# Mutations in a nanobody modelled against FlhC

The nanobody covers a surface of FlhC, a flagellar transcriptional regulator from Trinickia, that has two neighbouring parts. One is a helical face rich in nonpolar side chains, and the other is a region of strands and cysteine-rich loops.

Target sequence: MKPSAANAAKKSVAEDAQQVLRAIELIELGARMQVLETELTLPRERMIRLYHELKGKAPPRGLLPSSADWYMTWLANIHSSLFYNAYLFMRHDAGETHLDALTKAYRVYVEHCRTAGAERLLDLTRAWTLVRFFGADIVQMAPCSRCRGKFVAYKYDLCDGMVCGACCPPPRAGKTSKAAAARAAETPEIA

Starting nanobody: QVQLVESGGGLVQAGGSLRLACIASGRAFFLISTAWFRQAPGKEREFVAAIIFLGNITYYGESVKGRFTISRDNAKNTVYLQMNRLKPEDTAVYFCAARFFTLDFVDKPERYGFWGQGTQVTVSS

All structures and outcomes here are model predictions, and experiments might show something different. Residues are numbered sequentially along each chain, not by an antibody scheme. Mutations are always in the nanobody, and each mutant is compared with the template, the best design up to that point.

## 1. G113I

G113 in CDR3 forms a backbone-to-backbone hydrogen bond with target C147. The isoleucine mutant is predicted to bind far worse. I113 touches C147, but the hydrogen bond disappears, as does another from binder T102 to target K150. A branched side chain probably disturbs the close approach of the two backbones.

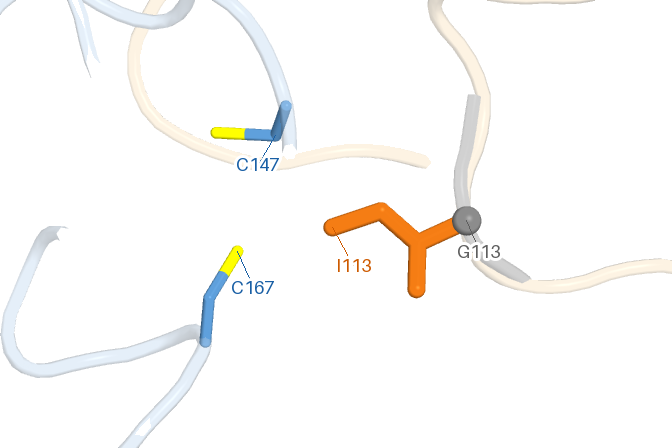
G113I beside target C147 and C167, with the old binder overlaid on the new pose; in close-ups, old side chains are gray, new ones orange and target residues blue. In every panel, a dashed line is a polar contact in that particular model; some don't hold up in repeat predictions, and the text doesn't count them.

## 2. L103V

L103 in CDR3 rests against F89 on the target's helical face. With valine, the nanobody is predicted to bind better, and this mutant becomes the template. V103 retains the F89 contact, while binder L54 now reaches target A86. The shorter side chain may let the neighbouring CDR2 loop settle closer.

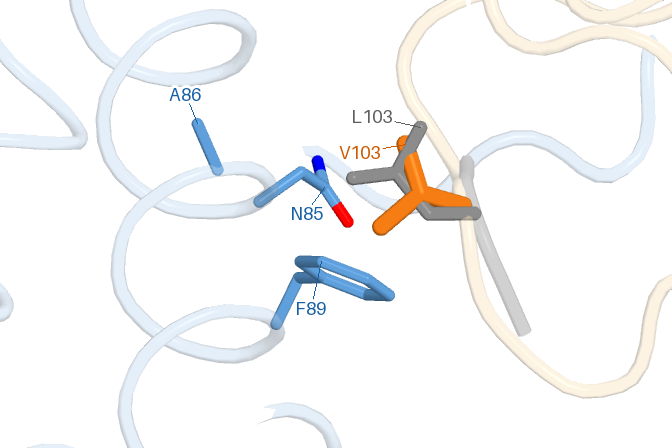
L103V with target N85, A86 and F89.

## 3. F53L

The ring of F53 in CDR2 lies against target H112. Leucine here is predicted to bind much worse. L53 meets target A86, F89 and V108 but leaves H112, and binder T102 loses its hydrogen bond. The new nonpolar contacts apparently cannot replace an aromatic ring beside the histidine.

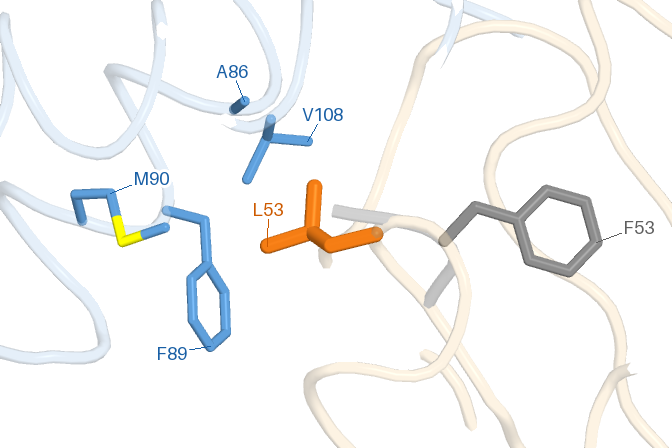
F53L with target A86, F89, M90 and V108, the old binder overlaid on the new pose.

## 4. F101P

F101 in CDR3 spans both parts of the site, touching target I78, S81, L82, K150, F151 and C164. The proline mutant is predicted to bind far worse. It has no reliable modelled placement on the target. Proline removes a large hydrophobic anchor and constrains the backbone, and either could be responsible.

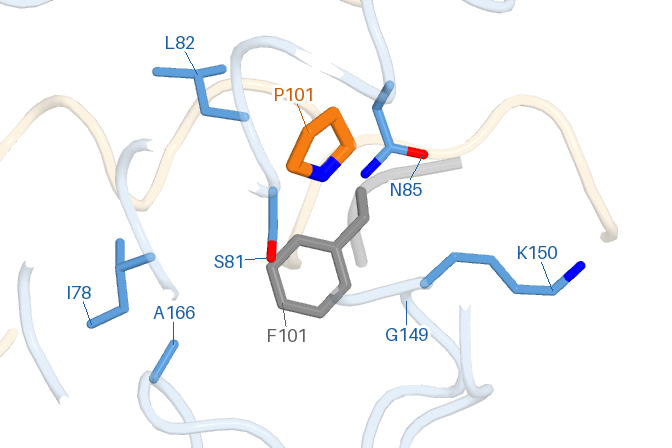
F101P with target I78, S81, L82, N85, G149, K150 and A166.

## 5. G113V

Valine replaces the CDR3 glycine whose backbone pairs with target C147. The result is predicted to bind worse. V113 contacts target R146 and C147, but the same two hydrogen bonds vanish as with isoleucine, suggesting that even a smaller branched residue crowds this spot.

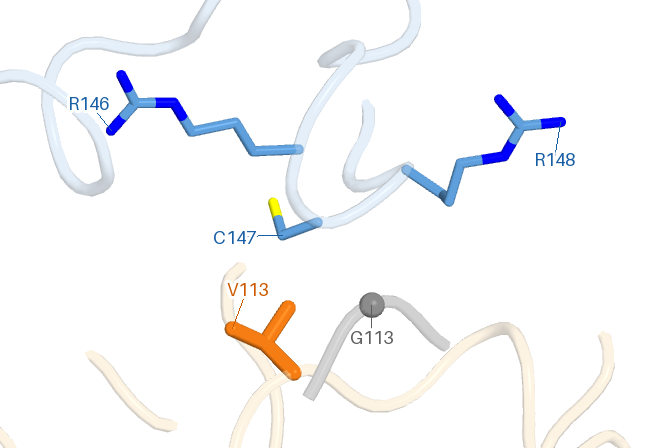
G113V with target R146, C147 and R148.

## 6. G113W

The same glycine, hydrogen-bonded to target C147, now becomes tryptophan. This mutant is predicted to bind much worse, and no dependable complex emerges. With all three replacements faring poorly, the likely requirement is glycine's small size or its backbone freedom.

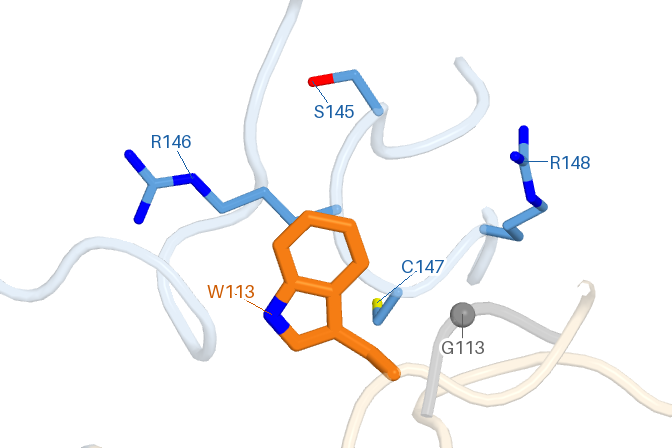
G113W with target S145, R146, C147 and R148.

## 7. G55A

G55 in CDR2 has no consistent contact with the target. Adding a methyl group gives a nanobody predicted to bind worse. A55 only grazes target V108, so the contacts do not explain the loss. The loop may prefer a conformation that glycine adopts more easily.

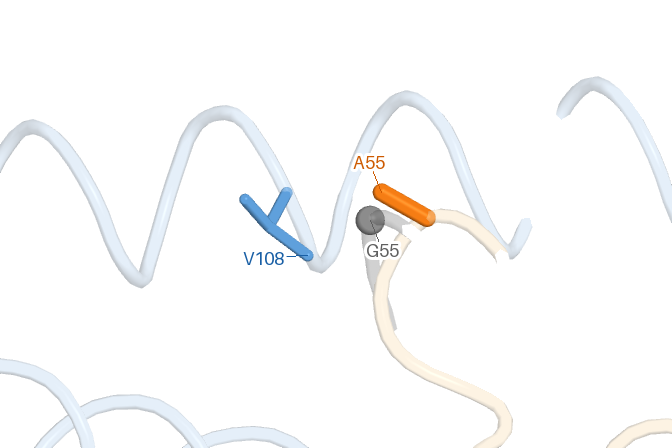
G55A with target V108.

## 8. Y112D

Y112 in CDR3 lightly brushes target C147 and R148. With aspartate in its place, the nanobody is predicted to bind far worse. D112 forms a salt bridge with R148, but the binder shifts. Its L54 leaves target A86 and V108, and its T102 loses the hydrogen bond. Tyrosine may support the shape of CDR3, which an added charge pair cannot make up for.

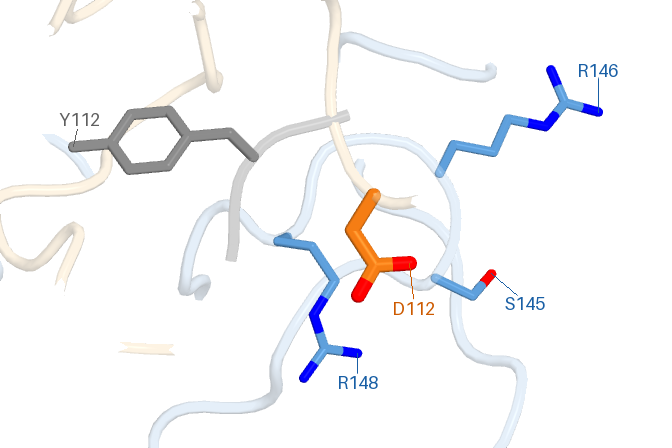
Y112D with target S145, R146 and R148, the old binder overlaid on the new pose.

## 9. F114W

F114 in CDR3 sits against target C147. The tryptophan mutant is predicted to bind worse. W114 also reaches target C167, but across the interface binder L54 gives up target A86 and V108 for E111. The larger ring may tilt the nanobody away from its fit on the helices.

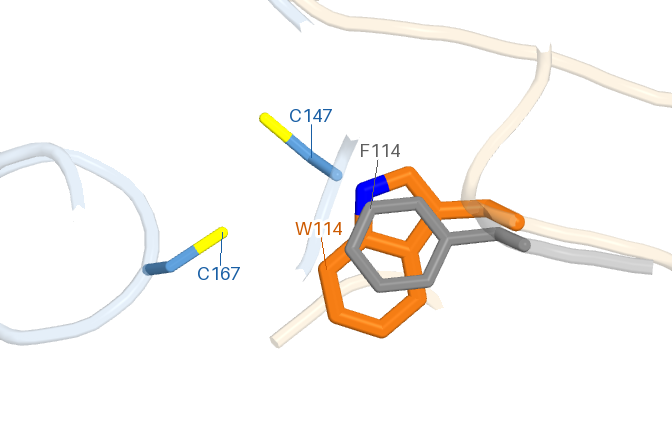
F114W with target C147 and C167.

## 10. L54F

L54 in CDR2 contacts target A86 and V108. Phenylalanine is predicted to bind better, and the template now carries L103V+L54F. F54 keeps both contacts and adds target F89. Its ring probably fills this nonpolar patch more completely and gains an aromatic partner.

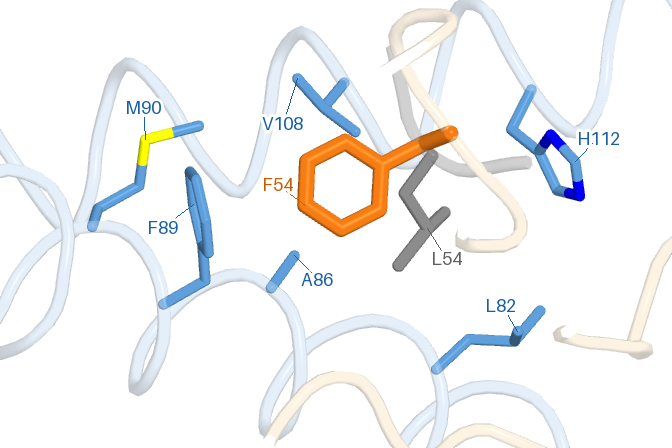
L54F with target L82, A86, F89, M90, V108 and H112.

## 11. F54R

F54, which covers target A86, F89 and V108, is changed to arginine. This version is predicted to bind much worse. R54 leaves all three, contacting target H112 and hydrogen-bonding to T115, while binder F29 displaces F30 from target H112, A116 and A118. A charged group seems unsuited to the patch that leucine and phenylalanine both occupy.

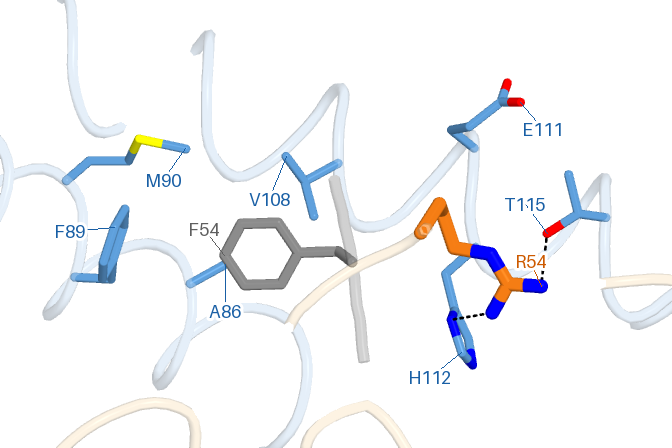
F54R with target A86, F89, M90, V108, E111, H112 and T115.

## 12. F53W

In the current template, F53 touches target L82 and H112. The tryptophan mutant is predicted to bind better and takes over as the template. W53 holds both contacts, adds target A86 and V108, and makes a backbone hydrogen bond with H112. Unlike leucine, the larger aromatic side chain extends across the nonpolar surface without abandoning the histidine, which probably explains the gain.

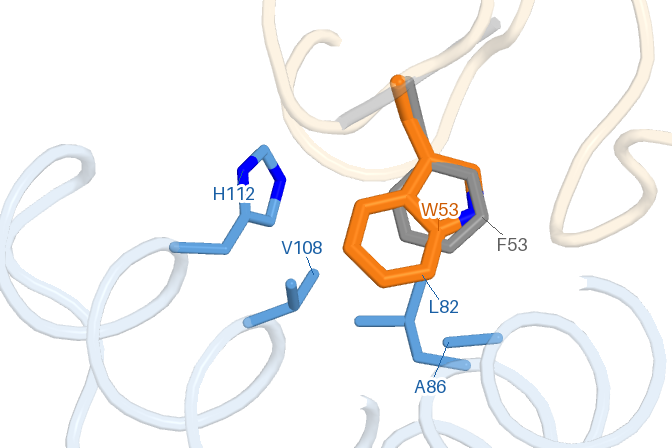
F53W with target L82, A86, V108 and H112.

## 13. T102D

T102 in CDR3 hydrogen-bonds to the backbone of target K150. Aspartate is predicted to bind about as well, so the template is kept. D102 preserves the bond and lies against target G149 and K150, while binder D104 comes near the like-charged target D93. Either small polar residue appears adequate.

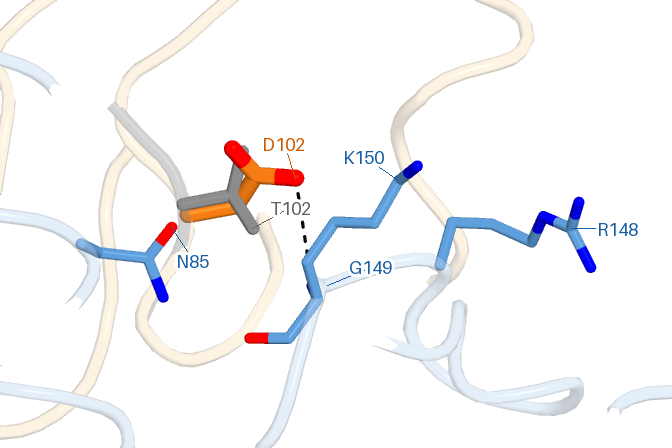
T102D with target N85, R148, G149 and K150.

## 14. F100I

F100 in CDR3 covers target C147, A166 and C167. With isoleucine, the design is predicted to bind worse. I100 keeps the first two contacts, while binder F114 picks up C167. A flat ring probably covers these loops better than a smaller, branched side chain.

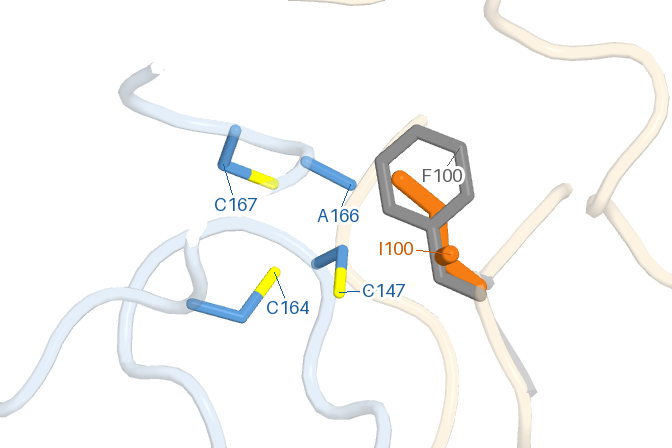
F100I with target C147, C164, A166 and C167.

## 15. D104N

D104 in CDR3 forms a salt bridge with target K150. Asparagine leaves predicted binding essentially unchanged and is not carried forward. N104 makes no lasting target contact, so the bridge seems to contribute little, perhaps because water competes for both charges.

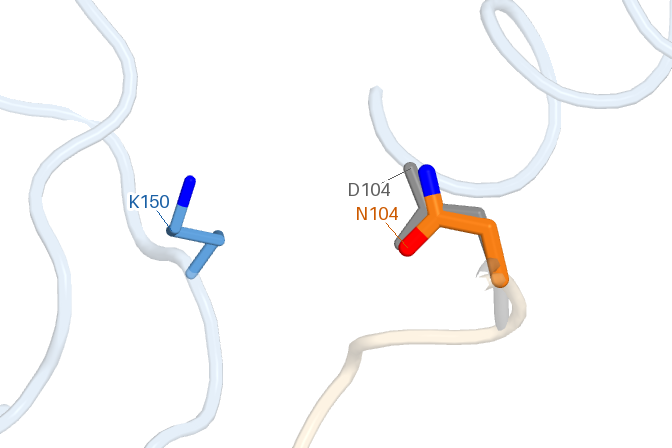
D104N with target K150.

## 16. T102P

Proline replaces T102, the hydrogen-bond partner of the target K150 backbone. The mutant is predicted to bind far worse. P102 touches target G149 and K150 but lacks the bond that threonine and aspartate both make. That loss, possibly with strain in the loop, is the likely cause.

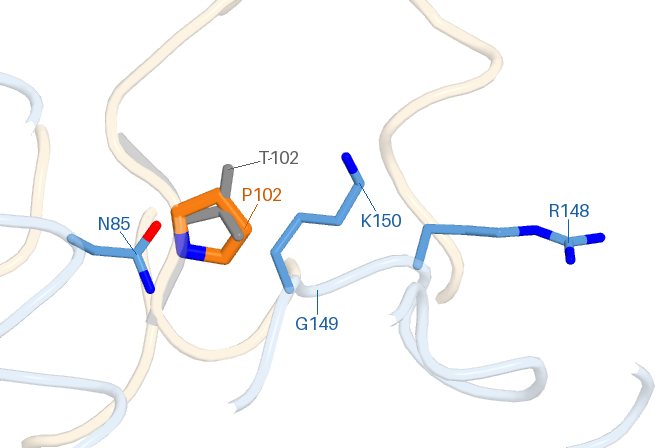
T102P with target N85, R148, G149 and K150.

## The final design

The best design overall carries F53W+L54F+L103V. It is predicted to bind far better than the starting nanobody, and its interface is modelled with confidence.

Final nanobody: QVQLVESGGGLVQAGGSLRLACIASGRAFFLISTAWFRQAPGKEREFVAAIIWFGNITYYGESVKGRFTISRDNAKNTVYLQMNRLKPEDTAVYFCAARFFTVDFVDKPERYGFWGQGTQVTVSS

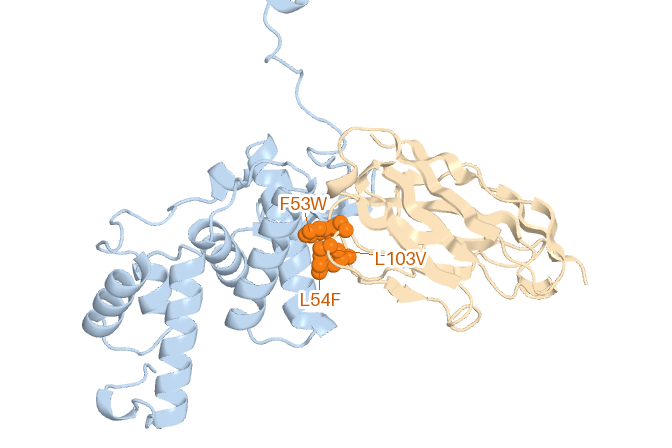
The final complex, with the target pale blue, the binder pale orange and the side chains that differ from the start as orange spheres.

## What the predictions favor

On the helical face, the predictions favor large aromatic side chains in CDR2: tryptophan at binder position 53 against target L82, A86, V108 and H112, and phenylalanine at 54 against target A86, F89 and V108. Valine is preferred to leucine at binder position 103, beside target F89. Binder F30 and L31 also cover this face, though neither is varied here.

In CDR3, F101 links the helices to target F151 and C164, while phenylalanines at 100 and 114 suit the loops around target C147. Binder position 113 favors glycine, pairing with the C147 backbone, and 102 favors a small polar residue that can hydrogen-bond to the target K150 backbone. Binder G55 and Y112 are worth keeping despite their scant contact, whereas the charge of D104 appears dispensable.

The changes to avoid in the binder are bulk at 113, tryptophan at 114, proline at 101 or 102, arginine at 54, and an aliphatic residue in place of the ring at 53 or 100. New contacts, even a salt bridge, are not predicted to help when they cost the backbone hydrogen bonds or the fit on the helical face.